Point-by-point changes to an antibody Fv against a YggL family protein

The target is a YggL family protein from an unclassified Caballeronia.

Target sequence: MAKNYNRRQRKKLHLGEFQELVFRARAQLVQALDAEQIDILIDTFLEECVEANGMLVCGGINEDGLAFCVQSERLRGSATDSQREIMRQWLEGRPEFIDIEISALMDGWYGYPDD

Starting antibody Fv, with each chain numbered sequentially from its first residue: VH: QVQLQESGPGLVAPSQSLSITCTVSGFSLTSDRVNWVRQPPGKGLEWLGMIWGTGSTDYNSALKSRLSISKDNSKSQVFLKMNSLHTDDTARYYCARGYNRRLDYWGQGTTVTVSS VL: DIVLTQSPASLSASVGETVTITCRASGNINILVAWYQQKQGKSPQLLVYYATRLADGVPSRFSGSGSGTQYSLKINSLQPDDFGSYYCQHSYKGYTFGGGTKLEIK

This is the structural model for those sequences.
Amino acid sequence: MAKNYNRRQRKKLHLGEFQELVFRARAQLVQALDAEQIDILIDTFLEECVEANGMLVCGGINEDGLAFCVQSERLRGSATDSQREIMRQWLEGRPEFIDIEISALMDGWYGYPDD
Amino acid sequence: QVQLQESGPGLVAPSQSLSITCTVSGFSLTSDRVNWVRQPPGKGLEWLGMIWGTGSTDYNSALKSRLSISKDNSKSQVFLKMNSLHTDDTARYYCARGYNRRLDYWGQGTTVTVSS
Amino acid sequence: DIVLTQSPASLSASVGETVTITCRASGNINILVAWYQQKQGKSPQLLVYYATRLADGVPSRFSGSGSGTQYSLKINSLQPDDFGSYYCQHSYKGYTFGGGTKLEIK
């Protein structure tokens, strides 16, 4: 914004009001799950946590744990701190997970100034 | 660092309501959850409930009908309300921060006596 | 609705001894167990979480173990400062404390 971009430029460059924020979620499984258990867990996660709360995710759940990058389902939208806390609460409410980590919001296109 | 401090009425009559305030510092109520735990004199710890960063609450099922937990994020305060007090509700009341399935920081507690 | 049963309820031991306190759950709690120490007149303090992990600053003479429904806290080489009450707590679909174990000096 310090470069005086107009609205069209900001939109194409994903700057200002067109920034798209994301966050990462990670957790470990208490114990390994078989493929059927993982499928059920993924479906439950997608329905109760992700879809119910306007999120879109990329990643997965496997025998070791959960790792996702989380974004808004809205076109060009940003994930929110409220969605971060909803994700934390859902994961901590499930008996399958430990070592739950929810990152700060970060720029989904440019990343962050520091890693 | 992380600190929690309870403030309550001390003495309350039976059938009245209890209100206790937990004032926190060193962490944000929008991200970390706060739990309420009580301990009757000479007895063990009893979990009462918690409030999540989201504002959602969970309660001990045996006490749920009498409990209400709320917060004011901007004042860093969490509130416990318990209705219809009995003398058995006499206890030391603690608030504690919950983090990854454990209560890692505790207040010093406040004693509430329920007596006529 | 998972209940924790601690044993023993009370225990006497001398400085230098090793003691074990047990916590039994009425159903599988998948290592979602924490242990707390409470000295007389003080607030509880976290000792162990996830059944086996020591909290920061807790001496290595404390150790946790167990799985499924059976969990233990072991205190090697008791020190004078270790006397007090000990509580297990699960975080499996809610929170519950065990009834406590009072550790007294013999």

Every structure and every outcome below is a computed prediction, and none of it has been checked by experiment.

Trial 1 pairs a change in CDR-H2 with one in CDR-L1: VH S56N + VL N30L. The modeled complex suggests that the pair, versus the starting design, tightens binding to the target. VH Ser56 only grazes the target's Gln89, while Asn56 hydrogen-bonds to it and lies against it. VH Thr54 also comes to rest on Gln89. In VL, Asn30 and Leu30 both sit on the target's Val30, and VL Lys93 loses its contact with Pro95. A likely reason is that asparagine's longer polar side chain suits Gln89 better than serine's, though the two changes are not separated here. Both are carried forward into the new reference.

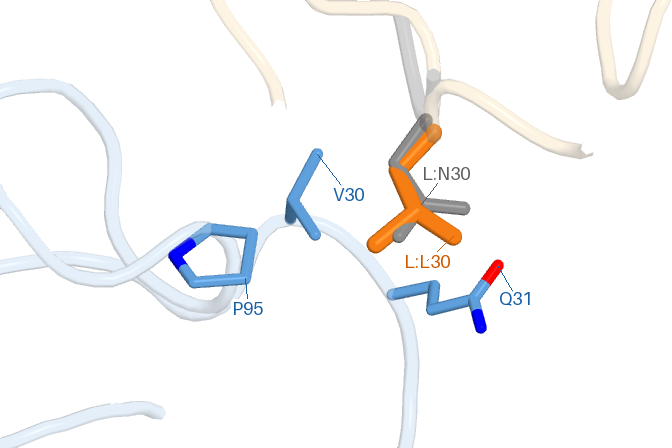
Close-up of VL N30L, with the old side chain in gray, the new one in orange and the target's Val30, Gln31 and Pro95 in blue. Here and below, any dashes link polar atoms that lie close in one sampled model; the text counts only contacts that most of the models share.

Trial 2 stays in VL, with L30I in CDR-L1 + R53L in CDR-L2. This variant is likely to bind the target far less avidly than the reference. Ile30 still covers the target's Val30, just as Leu30 does. Arg53 forms a salt bridge with the target's Asp99, whereas Leu53 makes no lasting contact at all, and VL Leu32 lets go of Pro95. Losing the charge pair with Asp99 is a plausible cause, but the two changes arrive together, so neither can be blamed outright. The reference stays as it was.

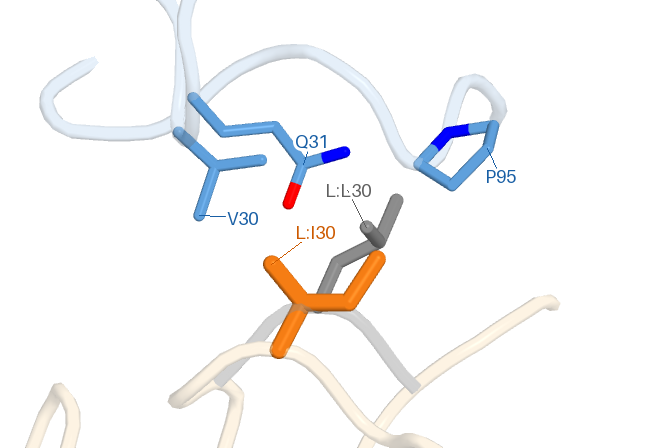
Close-up of VL L30I beside the target's Val30, Gln31 and Pro95.

Trial 3 is a single change in CDR-H1, VH R33T. Binding-wise, the variant is predicted to be improved. Arg33 makes a salt bridge with the target's Glu92, and Thr33 has no lasting contact with the target, so the contacts alone do not explain the gain. One possible inference is that holding a charged arginine in place here costs more than its salt bridge repays. R33T joins the reference.

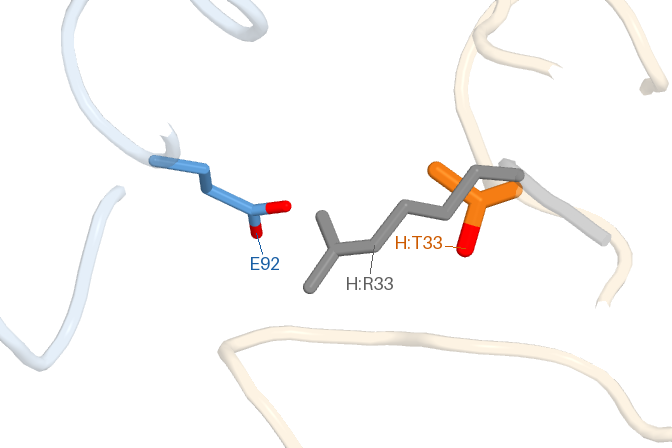
Close-up of VH R33T beside the target's Glu92.

Trial 4 combines VH T54S in CDR-H2 + VL L30N in CDR-L1, the second of which restores the starting residue. The model suggests that the pair leaves affinity for the target much lower than before. In the reference, Thr54 rests on the target's Glu85, Ile86 and Gln89 and hydrogen-bonds to Gln89. Ser54 keeps the hydrogen bond but loses the packing. VL Leu30, which now leans on Pro95, gives way to an asparagine that only brushes Val30 and Pro95. Elsewhere, the backbone of VH Ser31 gains a hydrogen bond to Arg88, while that of VH Asn100 loses one to Glu92. Serine lacks threonine's methyl group, which may account for the lost packing, though the share of each change is unknown. The reference is unchanged.

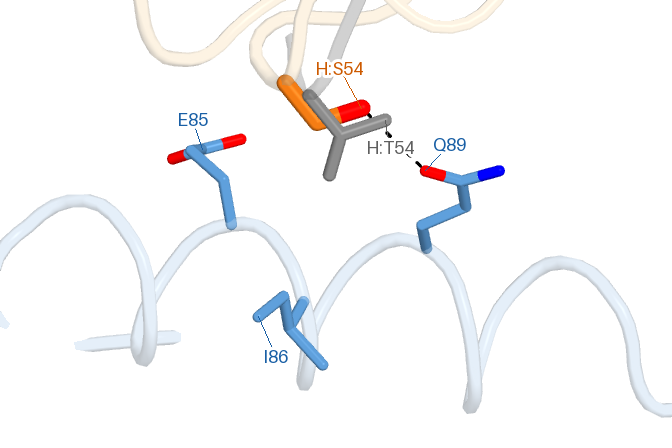
Close-up of VH T54S beside the target's Glu85, Ile86 and Gln89.

Trial 5 puts a proline into CDR-H2 with VH G53P. Set against the reference, the variant is predicted to be a weaker binder of the target. Gly53 merely skims the target's Glu85, and Pro53 sits firmly against it. There are other apparent gains: the backbone of VH Ser31 hydrogen-bonds to the target's Arg88, and VH Asp32 forms a salt bridge with the same arginine. The contacts therefore point the other way from the outcome. Glycine is the most flexible residue, so replacing it may cost the loop a shape it needs. Gly53 stays in the reference.

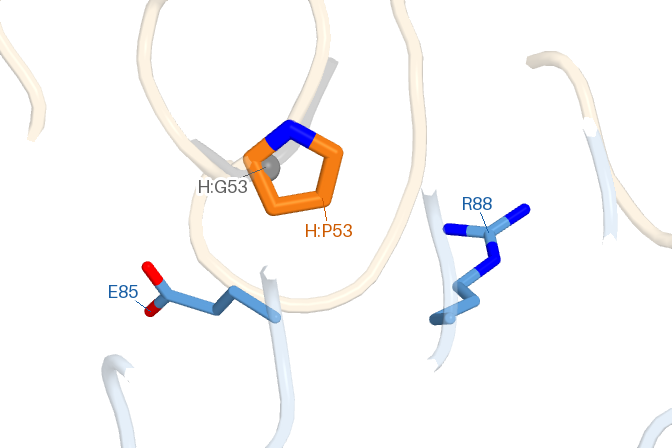
Close-up of VH G53P beside the target's Glu85 and Arg88.

Trial 6 joins VH T54V in CDR-H2 + VL R53S in CDR-L2. After these changes, the predicted affinity for the target is much lower. Val54 still rests on the target's Glu85 and Ile86, but the hydrogen bond to Gln89 and the packing there are gone. VL Ser53 makes no lasting contact, so the salt bridge between Arg53 and the target's Asp99 disappears as well, and VL Leu30 drops away from Pro95. Valine is close to threonine in size but has no hydroxyl, which fits the missing hydrogen bond. How much of the loss belongs to each position cannot be told. The reference holds.

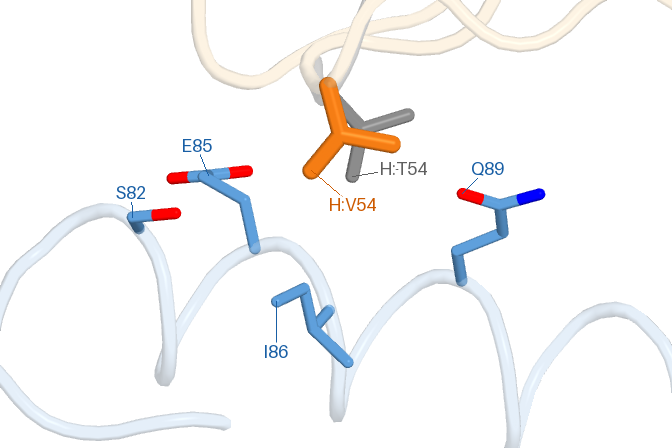
Close-up of VH T54V beside the target's Ser82, Glu85, Ile86 and Gln89.

Trial 7 makes two changes in VH, G53H in CDR-H2 + N100I in CDR-H3. The modeled complex suggests that the pair, versus the reference, greatly loosens binding to the target. In the reference, Gly53 hardly meets Glu85, while Asn100 is busy: its backbone hydrogen-bonds to the target's Glu92, its side chain hydrogen-bonds to the backbone of Ile100, and it lies against Asp99 and Ile100. The model does not place either new residue reliably, so their contacts cannot be compared. Isoleucine's side chain cannot hydrogen-bond, which would remove the link to Ile100, but His53 may contribute too. Neither change is kept.

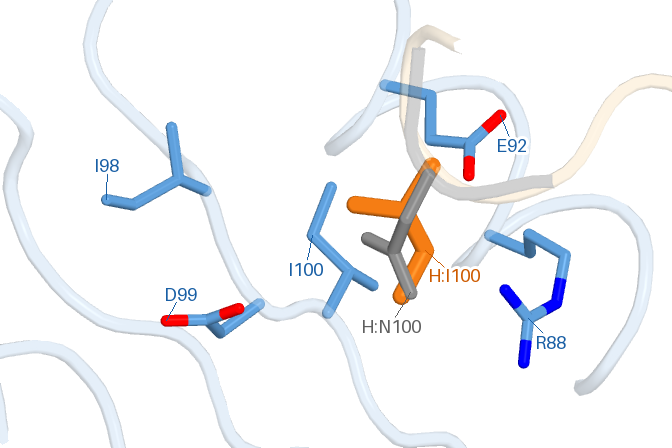
Close-up of VH N100I, with the variant laid onto the earlier design's pose, beside the target's Arg88, Glu92, Ile98, Asp99 and Ile100.

Trial 8 brings back the CDR-H2 proline with a CDR-H3 change, VH G53P + Y99S. This variant is likely to bind the target less avidly than the reference. Pro53 again sits against the target's Glu85. Tyr99 has only light contact with Arg88, Glu92 and Ile100, and Ser99 has none that lasts. Since G53P alone is already predicted to weaken binding, it may be enough to explain this result, and the effect of Y99S stays unknown. The reference does not move.

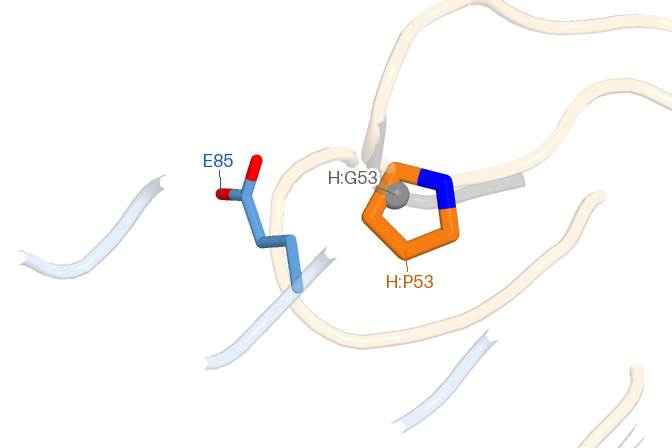
Close-up of VH G53P, from the variant that also carries Y99S, beside the target's Glu85.

Trial 9 tests a large aromatic residue in CDR-H2, VH T54Y, on its own. Binding-wise, the variant is predicted to be badly impaired. Tyr54 keeps the hydrogen bond to the target's Gln89 and still rests on Glu85 and Ile86, but it no longer packs against Gln89. VL Tyr50 picks up packing on Asp99. Most of the threonine's contacts survive, so the contacts explain the size of the drop poorly. Tyrosine is much bulkier than threonine, and a poor fit in the space available is a reasonable guess. Thr54 remains in the reference.

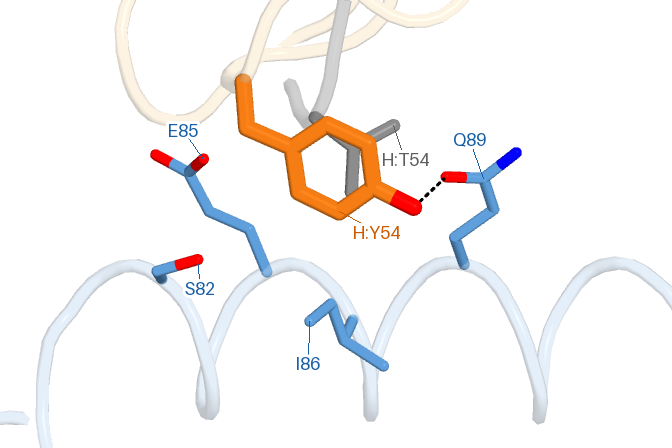
Close-up of VH T54Y beside the target's Ser82, Glu85, Ile86 and Gln89.

Trial 10 adds a positive charge in CDR-H1 with VH T30K. The model suggests that this leaves affinity for the target about where it was. Thr30 only brushes the target's Glu85, and Lys30 does no more than that. No salt bridge appears, although the charges are opposite, and VL Leu30 loses its contact with Pro95. The lysine probably stays too loosely engaged to matter. With no predicted gain, the change is not carried forward.

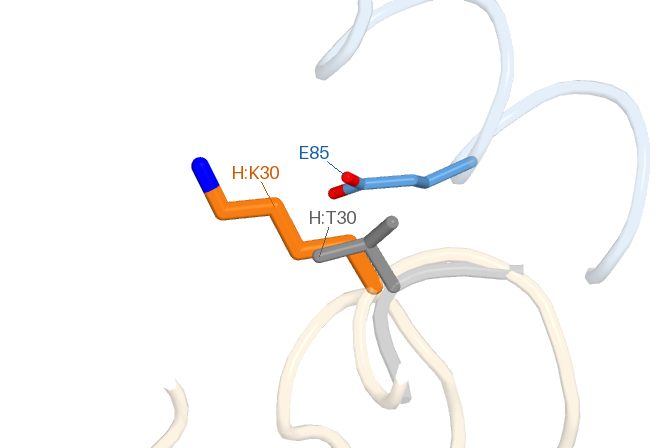
Close-up of VH T30K beside the target's Glu85.

Trial 11 swaps one ring for another in CDR-L3, VL Y92H. Set against the reference, the variant is predicted to be a weaker binder of the target. Tyr92 lies on the target's Pro95, and so does His92. Around it, VL Lys93 gains contact with Gly93, while VL Leu30 comes away from Pro95. Histidine's ring is smaller and more polar than tyrosine's, so it may cover the proline less well. Tyr92 stays.

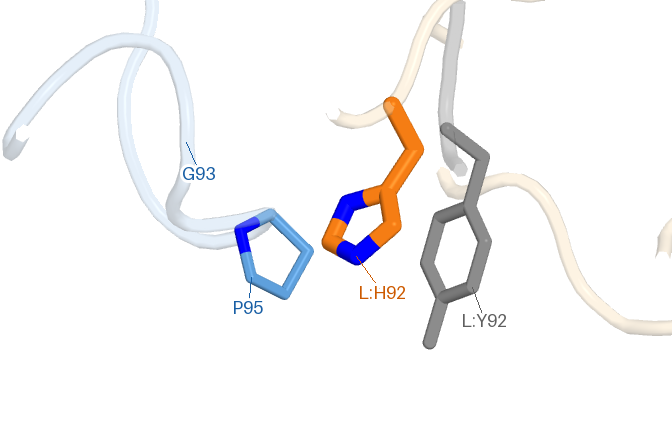
Close-up of VL Y92H beside the target's Gly93 and Pro95.

Trial 12 changes two VL loops, L30Q in CDR-L1 + Y92K in CDR-L3. After these changes, the predicted affinity for the target is lower. Leu30 packs against the target's Pro95, but Gln30 has only passing contact with Val30, Gln31 and Pro95. Lys92 still reaches Pro95, as Tyr92 does, but without an aromatic ring. Swapping a greasy side chain for a polar one beside valine and proline is a likely handicap, though the pair hides which change matters more. The reference is kept.

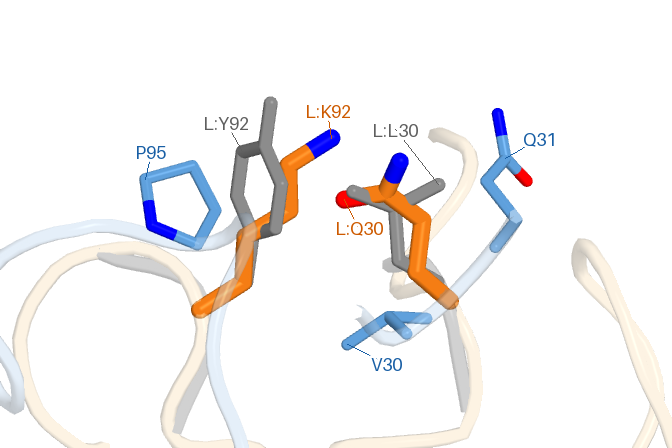
Close-up of VL L30Q + Y92K beside the target's Val30, Gln31 and Pro95.

Trial 13 alters an aromatic residue in each chain, VH W52F in CDR-H2 + VL Y50K in CDR-L2. The modeled complex suggests that the pair, versus the reference, greatly loosens binding to the target. Trp52 spans the target's Gln89 and Glu92, and Phe52 holds only Gln89. VL Lys50 still touches Ile98, but the hydrogen bond from Tyr50's side chain to the backbone of Asp99 is lost. VH Asn100 also loses its backbone hydrogen bond to Glu92 and its packing on Ile100, while the backbone of VH Ser31 gains a hydrogen bond to Arg88. Phenylalanine is smaller than tryptophan, which fits the lost reach to Glu92, but the two changes cannot be weighed separately. Neither is kept.

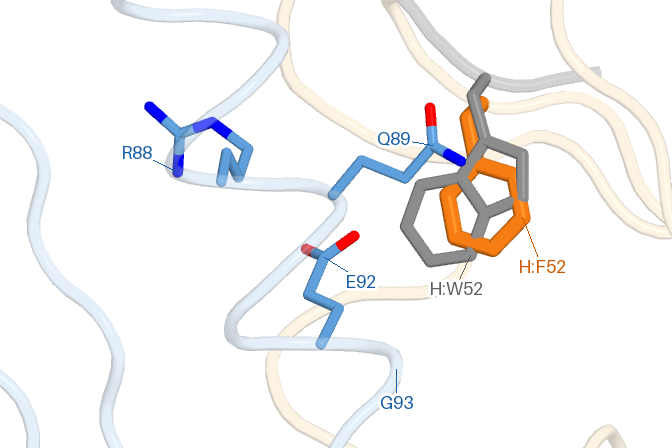
Close-up of VH W52F beside the target's Arg88, Gln89, Glu92 and Gly93.

Trial 14 goes back to the same two VL loops with L30I in CDR-L1 + Y92E in CDR-L3. This variant is likely to bind the target less avidly than the reference. Ile30 rests on the target's Val30 and Gln31 instead of Pro95. The new glutamate at VL position 92 has no lasting contact, so Tyr92's packing on Pro95 is gone. In VH, the backbone of Ser31 gains a hydrogen bond to the target's Arg88, and that of Asn100 loses one to the target's Glu92. A charged side chain with no ring is a poor match for proline, though Ile30 may share the blame. The reference stands.

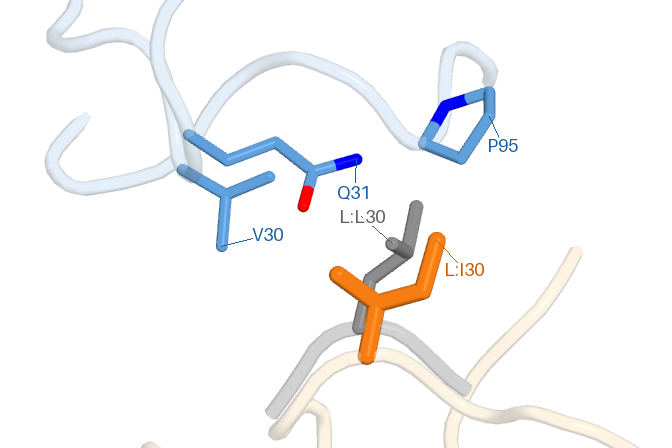
Close-up of VL L30I beside the target's Val30, Gln31 and Pro95.

Trial 15 makes two conservative swaps, VH R101K in CDR-H3 + VL Y50F in CDR-L2. Binding-wise, the variant is predicted to be improved. Arg101's side chain hydrogen-bonds to the backbone of the target's Glu92, Arg94 and Phe97. Lys101's side chain keeps the bonds to Arg94 and Phe97, its own backbone hydrogen-bonds to Glu92, and it still packs there. VL Phe50 keeps its place on Ile98 but gives up the hydrogen bond to the backbone of Asp99. The swaps preserve the positive charge and the aromatic ring, which may be what these spots need, but the source of the gain is not clear from the contacts. Both changes enter the reference.

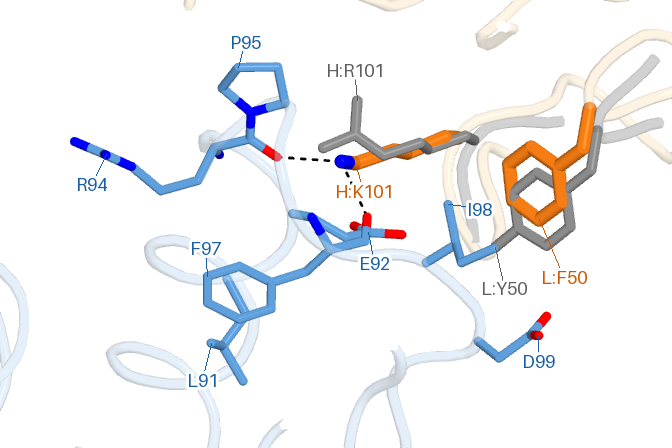
Close-up of VH R101K + VL Y50F beside the target's Leu91, Glu92, Arg94, Pro95, Phe97, Ile98 and Asp99.

Trial 16 changes CDR-H1 and CDR-H2 together, VH S31D + W52V. The model suggests that this leaves affinity for the target much lower than before. Ser31 only skims Glu85 and Arg88, whereas Asp31 forms a salt bridge with Arg88 and a backbone hydrogen bond to it. Val52 stays on Gln89 but loses Glu92, and the backbone of VH Asn100 also loses its hydrogen bond to Glu92. Valine is far smaller than tryptophan, so lost coverage may outweigh the new salt bridge, although Asp31 could be doing harm as well. The reference is unchanged.

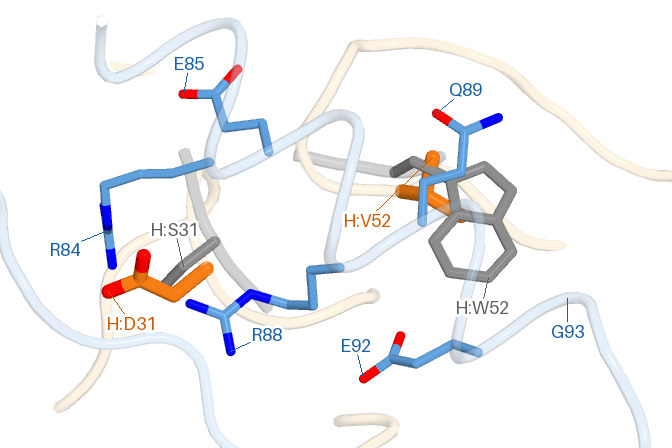
Close-up of VH S31D + W52V beside the target's Arg84, Glu85, Arg88, Gln89, Glu92 and Gly93.

Trial 17 places greasy residues at two polar VH positions, N56I in CDR-H2 + N100L in CDR-H3. Set against the reference, the variant is predicted to be a far weaker binder of the target. Ile56 still lies on the target's Gln89 but cannot hydrogen-bond to it. Leu100 keeps the backbone hydrogen bond to Glu92, yet loses the side-chain bond to the backbone of Ile100 and the packing on Asp99 and Ile100. New packing of VH Trp52 on Gly93 and of VL Leu30 on Gln31 does not make up for this. The lost polar side chains are the likely reason, with no way to rank the two. Neither change is kept.

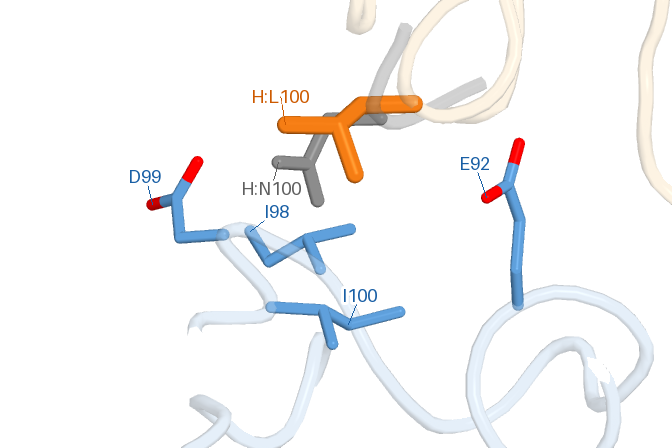
Close-up of VH N100L beside the target's Glu92, Ile98, Asp99 and Ile100.

The overall best is therefore the trial 15 design, which carries VH R33T, S56N and R101K with VL N30L and Y50F. It is predicted to bind far better than the starting design, and the model is confident about its interface.

Final design: VH: QVQLQESGPGLVAPSQSLSITCTVSGFSLTSDTVNWVRQPPGKGLEWLGMIWGTGNTDYNSALKSRLSISKDNSKSQVFLKMNSLHTDDTARYYCARGYNKRLDYWGQGTTVTVSS VL: DIVLTQSPASLSASVGETVTITCRASGNILILVAWYQQKQGKSPQLLVYFATRLADGVPSRFSGSGSGTQYSLKINSLQPDDFGSYYCQHSYKGYTFGGGTKLEIK

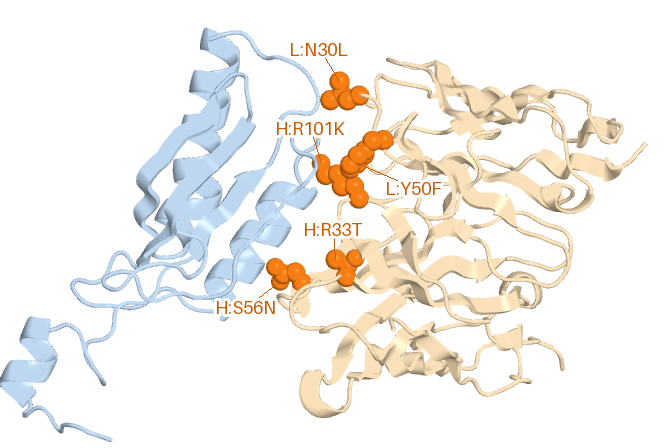
The whole final complex, with the target in pale blue, the binder in pale orange and the side chains that differ from the start as orange spheres.

Taken together, the predictions favor a binder that meets the target's Glu85 to Glu92 stretch with CDR-H2. Threonine at VH 54 looks hard to replace: tyrosine fails on its own, and serine and valine fail in pairs. It seems to need both its small size and its hydroxyl. Asparagine suits VH 56, and a broad tryptophan suits VH 52, though the evidence for both comes from paired changes. Glycine is favored at VH 53, where proline alone does harm even while adding contacts.

In CDR-H3, the predictions favor asparagine at VH 100, where greasy replacements appear only in losing pairs, and a positive side chain at VH 101 that can reach the backbone of Arg94 and Phe97. In VL, they favor tyrosine at 92 to cover Pro95, an aromatic ring at 50 against Ile98, arginine at 53 to pair with Asp99, and leucine at 30 near Val30 and Pro95. Only the tyrosine has support from a change made alone.

What to avoid is trusting charge by itself. Removing the arginine at VH 33 is predicted to help despite its salt bridge, lysine at VH 30 adds nothing, and the new salt bridge from Asp31 does not rescue its pair. The predictions reward side chains that fit and keep their key polar bonds over those that merely add contacts.